A helical minibinder against a cell surface protein of Acetivibrio ethanolgignens

A protein surface rich in polar side chains is hard to bind, because a partner must make up for the water it displaces. The site on this cell surface protein of Acetivibrio ethanolgignens posed that problem: its strands and loops offered a tyrosine ring and a methionine among charged and hydrogen-bonding groups. All structures were computed, as was each change's effect on binding, and nothing was measured.

Target sequence: MFTYKIENSYCAITGYKGEVPSELVVPETIEGATVCSITDNAFAGCTTLEKVTLPPTVQMIGHKAFKDCKNLKTINTKNVTHLRPDAFEGVVIA

Starting binder, 89 residues: SRPFRQLSKRTQRLIRQKGKLGEKLKKEFEKKGKGLGKKDAEKLGNKLMAELHKEFDKVEEKVKNTKDAFMAKVFMLMPLGQLHNAAFN

Modelled complex:
């Protein structure tokens, strides 16, 4: 299940608790808060992850958020206006 | 907005300063991007986005260990989004 932080109706995804699926679908809202970002290191080292679907509300991907996700093949970053250059460190296709 | 006023005065000033830069860069794109082909317009947009990101990195670093860290990032998304939309949409 996703771990997250909510402040003033904005939500940042901080990670995932338990076994990370091969396809991760990030929700547009959690507890009524808009999911706007993936925090630093949120999915670092998640080698099981192959596909990530981001809602259009996610505009920020933090430092090393997907670091060493070595099997990650597909992620939609079109709406990500603040993408840290090291977000996909150790990822071949991202 | 009310959440903006809850930020420290220093953080408010930093966000306003970089928001003004975002507007300046948006206007620069609108002026210099006139008549450019798609590839050249994308190069200009990427350059201006990189400039704005660099300045917001400075704000993020200054506020990262304060109570303002979360909401400062949220407020910085607006000028980044506005420039991105002007350049690529």
């Amino acid at each position: 299940m996703f771990t997250y932080k909510i402040e003033n109706s904005y939500c940042a995804i901080t990670g995932y608790k338990g076994e990370v699926p091969s396809e991760l679908v990030v929700p547009e809202t959690i507890e009524g808060a808009t999911v706007c970002s993936i925090t630093d290191n949120a999915f670092a080292g998640c080698t099981t992850l192959e596909k990530v679907t981001l809602p259009p509300t996610v505009q920020m991907i933090g430092h090393k958020a997907f670091k060493d996700c070595k099997n990650l093949k597909t992620i939609n970053t079109k709406n990500v206006t603040h993408l840290r250059p090291d977000a996909f460190e150790g990822v071949v296709i991202a | 907005s009310r959440p903006f006023r809850q930020l420290s005065k220093r953080t408010q000033r930093l966000i306003r300063q970089k928001g003004k830069l975002g507007e300046k860069l948006k206007k620069e794109f609108e002026k210099k991007g006139k008549g450019l082909g798609k590839k050249d317009a994308e190069k200009l947009g990427n350059k201006l986005m990189a400039e704005l990101h660099k300045e917001f990195d400075k704000v993020e670093e200054k506020v990262k260990n304060t109570k303002d860290a979360f909401m400062a990032k949220v407020f910085m998304l607006m000028p980044l989004g506005q420039l991105h939309n002007a350049a690529f949409n």

The binder's third helix supplied most of the contacts. Its Phe70, Met71 and Val74 gathered around target Tyr10, its Lys73 and Leu77 met target Met60, and its Leu80 and His84 reached target His82 and Thr81, respectively. From the second helix, His53 rested on target His82 and Asp57 formed a salt bridge with target Arg84, while Glu60 lay near the like charge of target Asp40. Each variant was built on the best design so far, called the template.

H53Q+G81K rendered the binder far more potent in the prediction. Binder His53 had only leaned on target His82, whereas Gln53 kept that contact and added a hydrogen bond to the backbone of target Thr81. In the third helix, Gly81 had scarcely reached target Thr81, but Lys81 laid its long side chain against target Gln59. Binder Met49 also gained contact with target Thr81, and binder Phe56 with target Met60 and His82, while binder Lys73 left Met60. The hydrogen bond and the broader packing may both have helped. This variant became the template.

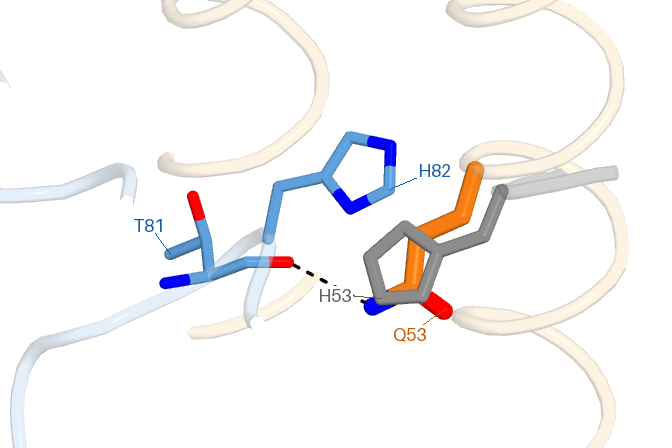
H53Q beside target Thr81 and His82, with the old side chain in gray, the new one in orange and target residues in blue. The close-ups each come from a single predicted structure, whose polar contacts are dashed; the discussion ignores those that don't recur across predictions.

Relative to the template, D57E+F70I made a far poorer predicted binder. Binder Asp57 had hydrogen-bonded to target His82 and paired with Arg84, and binder Phe70 had spread across target Lys5, Glu7, Tyr10, Cys11 and Ala12. The variant could not be placed reliably on the target. Glutamate may have carried the charge too far, or branched isoleucine may have failed to cover the strands as a flat ring did.

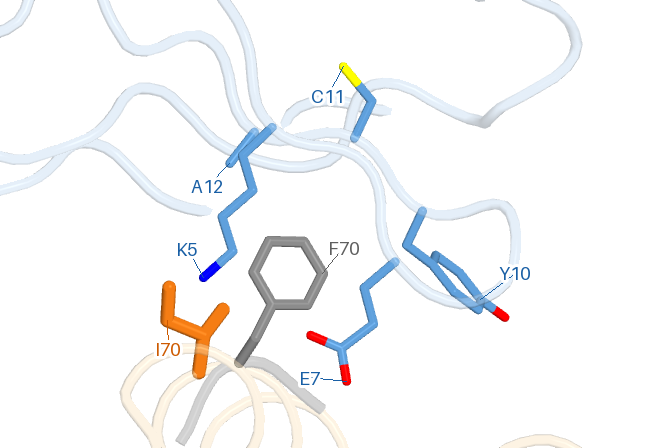
F70I, overlaid on the template's pose, with target Lys5, Glu7, Tyr10, Cys11 and Ala12.

Computed affinity after M71L+L80I stood far below the template's. Binder Met71 had touched target Glu7, Asn8 and Tyr10, and binder Leu80 had rested against target His82. No trustworthy arrangement emerged for the variant. Both swaps preserved hydrophobicity but altered branching, which suggested that shape mattered in at least one of these places.

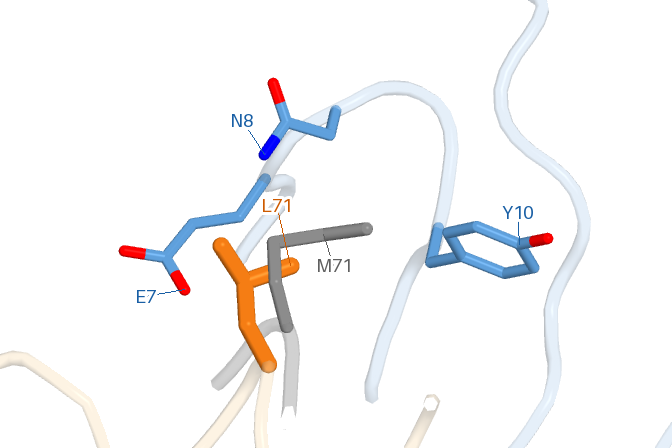
M71L with target Glu7, Asn8 and Tyr10.

K18N+E51K+E55S+N85D rendered the binder more potent, as modelled. These positions were spread over all three helices, and none held a steady contact with the target before or after, so the contacts did not explain the gain. An effect on the binder's fold or charge distribution was possible. All four swaps were carried into the new template.

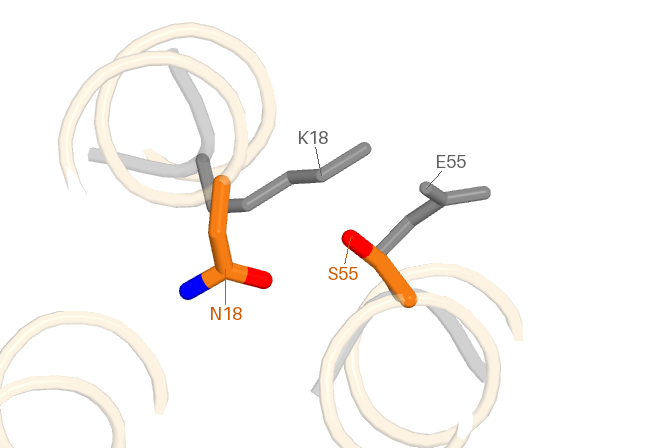
K18N and E55S, with no target residue near enough to be drawn.

F70I+L77R was predicted to make a much poorer binder than this template, and its position on the target was uncertain. Binder Phe70 again lost the ring that had covered the strands, while Leu77, which had lain against target Gln59 and Met60, became long and charged. Burying arginine beside methionine could be costly, although F70I alone might have accounted for the loss.

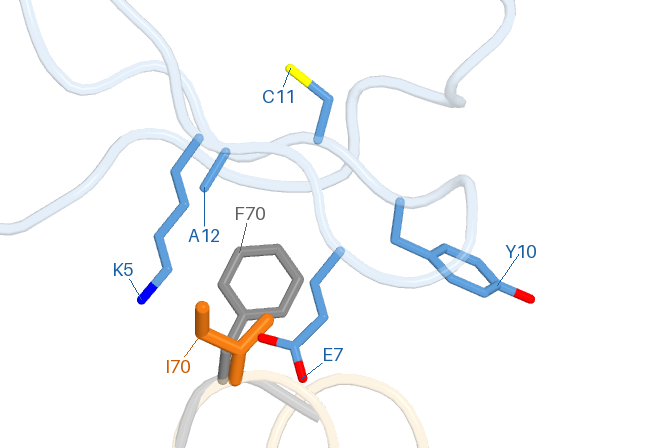
F70I, superimposed on the template's pose, near target Lys5, Glu7, Tyr10, Cys11 and Ala12.

Expected affinity after F56V+F70W fell far below that of the template. Binder Phe56 had spanned target Met60 and His82, a reach that valine probably lacked. Tryptophan kept binder position 70 aromatic but may have been too bulky for the patch around target Tyr10. With no dependable model of the complex, neither explanation could be confirmed.

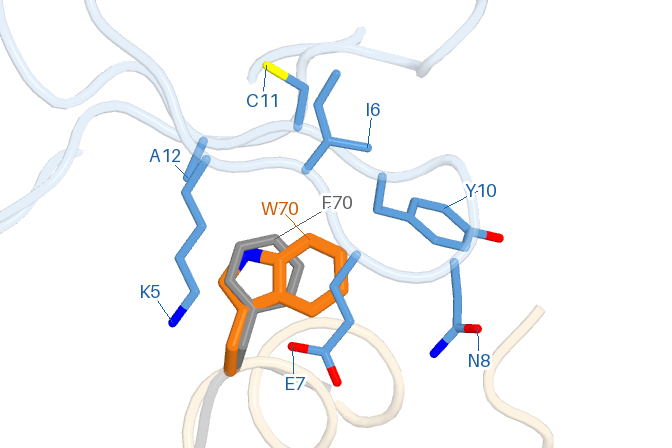
F70W, overlaid on the template's pose, with target Lys5 to Asn8 and Tyr10 to Ala12.

D57N+E60S+V74M+K81Q left the binder far less potent by computation, with no settled placement. In the template, binder Asp57 and Glu60 both formed salt bridges with target Arg84, and the neutral replacements removed both charges. That was a plausible cause, but the swaps also changed the side chains that had met target Tyr10 (binder Val74) and Gln59 (binder Lys81).

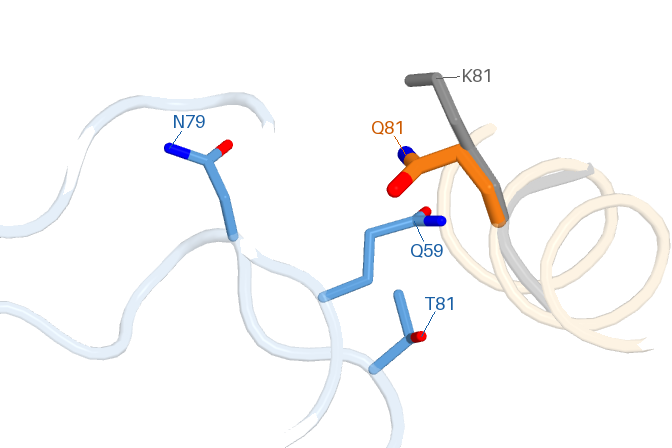
K81Q, set on the template's pose, with target Gln59, Asn79 and Thr81.

Against the template, P3S+Q53L+D57R+V74A gave a far weaker predicted binder. No reliable complex was found. Leucine lacked the amide with which binder Gln53 had bonded to the backbone of target Thr81, and binder Arg57 would be expected to repel target Arg84. The other swaps shrank residues that had touched target Asn8 (binder Pro3) and Tyr10 (binder Val74).

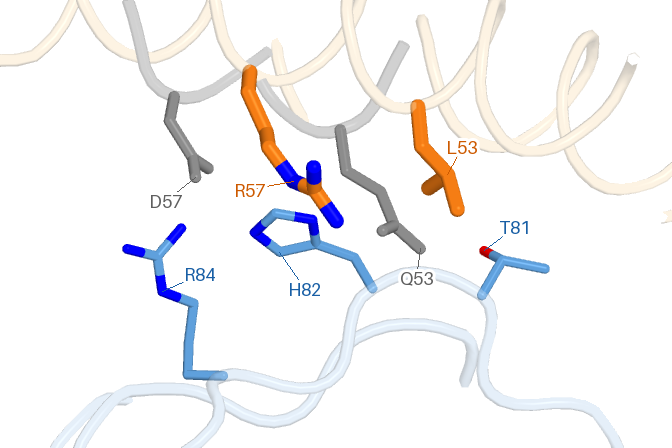
D57R and Q53L with target Thr81, His82 and Arg84.

Modelled affinity after P3E+K67R stood far beneath the template's. Both positions lay in binder loops, with Pro3 against target Asn8 and Lys67 just grazing target Glu7. The variant's binding mode was unresolved, and such modest contacts hardly explained so large a loss. Giving up proline's rigidity may have contributed.

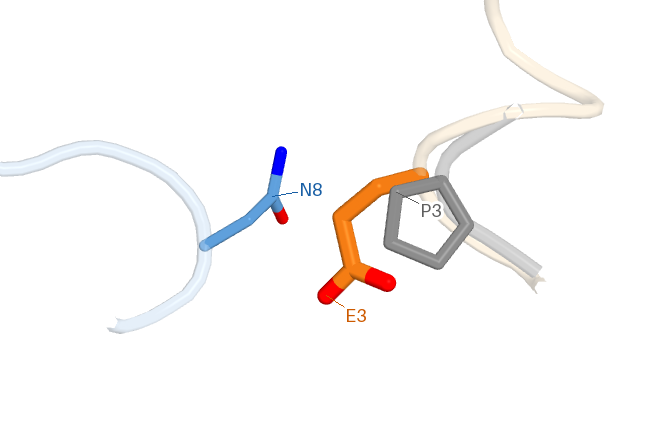
P3E, overlaid on the template's pose, beside target Asn8.

E60M+K81M rendered the binder much less potent in the calculation, which yielded no convincing complex. Methionine could not replace the salt bridge from binder Glu60 to target Arg84. At binder position 81 it resembled the lysine stem that had lain along target Gln59, but lacked the amine. The loss of either charge could have mattered.

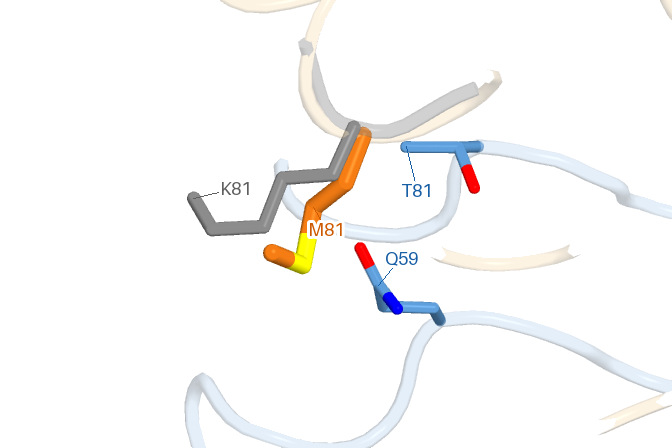
K81M, placed on the template's pose, with target Gln59 and Thr81.

Relative to the template, M49N+D57Q+E60I+K81H was computed to make a far poorer binder, and its docking was uncertain. Both acidic partners of target Arg84 were again removed. Shorter side chains also replaced binder Met49 and Lys81, perhaps withdrawing their contacts with target Thr81 and Gln59.

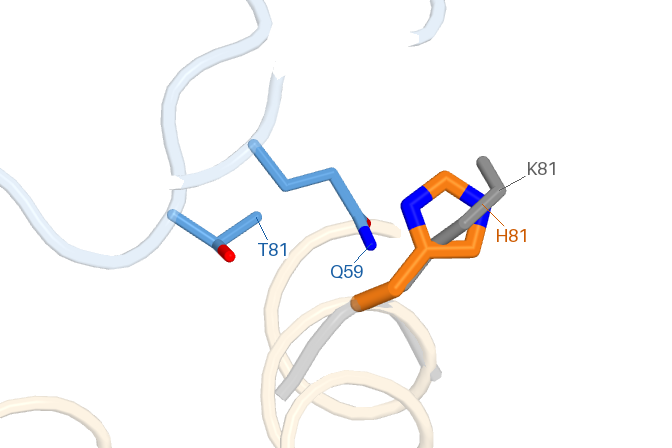
K81H, overlaid on the template's pose, with target Gln59 and Thr81.

Predicted affinity after P3E+Q53N+S55E+K81G lay far below the template's. Binder Glu3 still touched target Asn8, and binder Asn53 kept the bond to the backbone of target Thr81 while trading packing against His82 for a hydrogen bond. Binder position 55 remained out of steady contact. The restored Gly81, however, only brushed target Gln59 and Thr81, while binder Phe70 lost target Cys11 and binder Leu80 lost target His82. An extra hydrogen bond apparently did not make up for thinner packing.

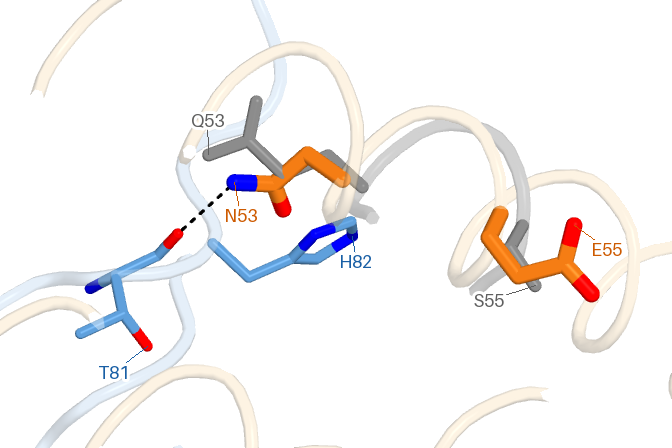
Q53N and S55E with target Thr81 and His82.

E60Q+K67Y+V74P+L77D sharply reduced the binder's expected potency and left it without a credible placement. Proline at binder position 74 probably distorted the helix facing target Tyr10, and aspartate put a charge where binder Leu77 had covered target Gln59 and Met60. The variant also gave up the Glu60 charge opposite target Arg84 and the lysine that had grazed target Glu7.

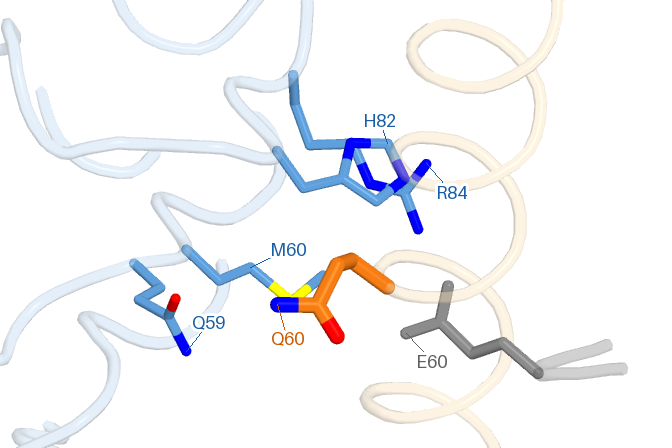
E60Q, set on the template's pose, with target Gln59, Met60, His82 and Arg84.

Compared with the template, E60L+K67R+M71R+V74A made a far poorer modelled binder. Binder Leu60 only skimmed target Arg84 where there had been a salt bridge, and Arg67 held no steady contact. Binder Arg71 grazed target Glu7 and Asn8 and lost methionine's contact with Tyr10, so a positive charge near Glu7 seemed no substitute for close fit. Binder Ala74 still met target Tyr10, but Phe70 lost target Cys11.

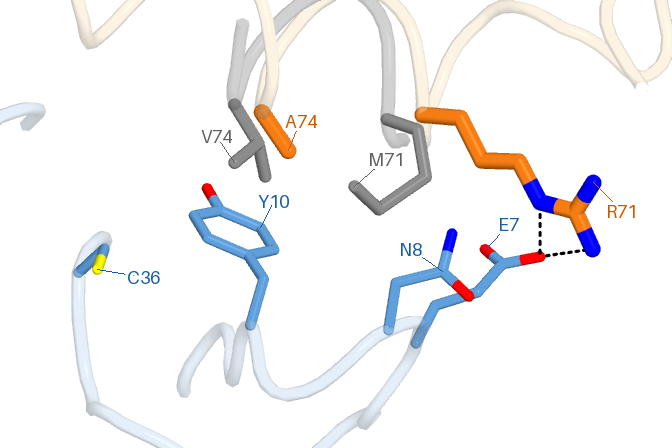
M71R and V74A with target Glu7, Asn8, Tyr10 and Cys36.

Affinity after Q53E+D57E+E60S+L77F was predicted to stand far below the template's, and no bound geometry could be trusted. The first three swaps altered the binder's polar links to target Thr81, His82 and Arg84 all at once. Phenylalanine kept binder position 77 hydrophobic but may have crowded target Gln59 and Met60.

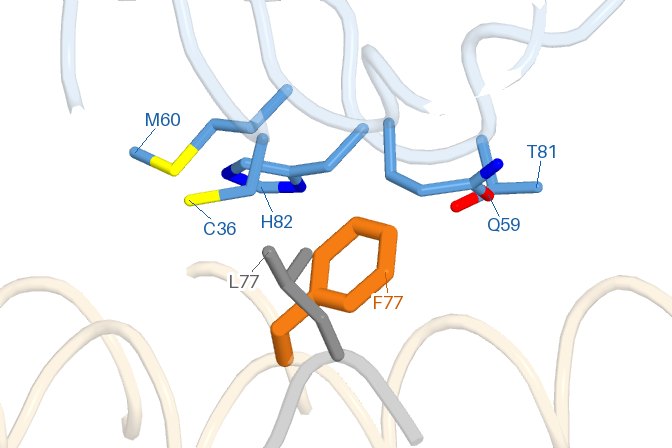
L77F with target Cys36, Gln59, Met60, Thr81 and His82.

M49T+K81S rendered the binder far less potent in the model. Unlike methionine, binder Thr49 made no steady contact with target Thr81, and binder Ser81 merely brushed target Gln59 and Thr81, where lysine had lain against Gln59. No other contact was lost, which suggested that side-chain reach mattered at one or both positions.

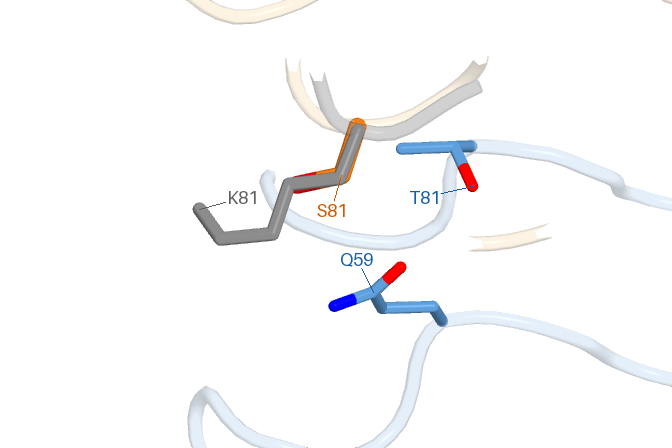
K81S with target Gln59 and Thr81.

Relative to the template, E60G+L77M+L80Q+K81P made a much weaker predicted binder, with no well-defined complex. Glycine and proline both tend to destabilize helices, and here they replaced the partners of target Arg84 and Gln59. The binder also lost the leucines that had met target Gln59, Met60 and His82, so either fold or fit could have suffered.

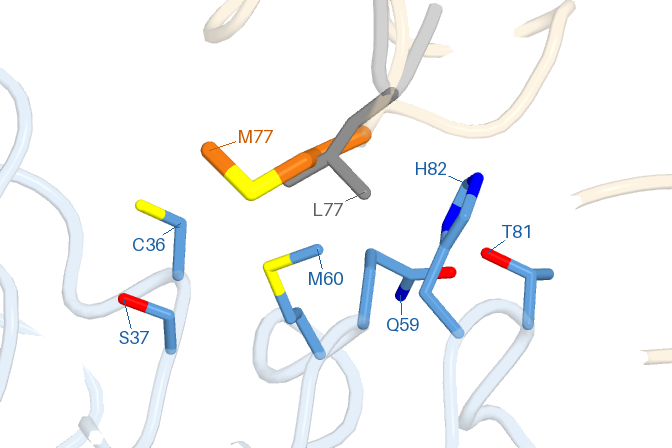
L77M with target Cys36, Ser37, Gln59, Met60, Thr81 and His82.

The best design overall carried K18N+E51K+H53Q+E55S+G81K+N85D. It was predicted to bind far better than the starting design, and its interface was modelled with confidence.

Final sequence: SRPFRQLSKRTQRLIRQNGKLGEKLKKEFEKKGKGLGKKDAEKLGNKLMAKLQKSFDKVEEKVKNTKDAFMAKVFMLMPLKQLHDAAFN

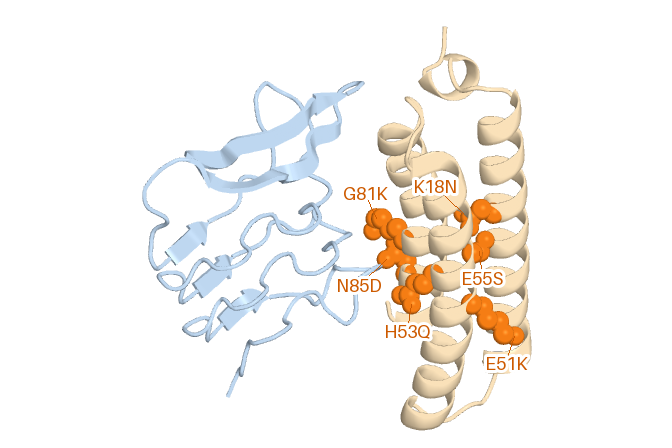
The final complex, with the target in pale blue, the binder in pale orange and side chains that differ from the start as orange spheres.

Because every variant combined swaps, the preferences of single positions remained inferences. On the binder's third helix, the predictions favored closely fitted nonpolar side chains: Phe70, Met71 and Val74 around target Tyr10, Leu77 on target Gln59 and Met60, and Leu80 on target His82. On the second helix, they favored the ring of Phe56 across target Met60 and His82, the amide of Gln53 at the backbone of target Thr81, and the acids Asp57 and Glu60 facing target Arg84. Long side chains at binder Met49 and Lys81 extended the packing to target Thr81 and Gln59, and binder Pro3 met target Asn8. The predictions disfavored variants that neutralized or reversed those acids, shortened the long side chains, put charge into the nonpolar patch or brought proline into the contact helix, and even conservative changes of shape accompanied large predicted losses.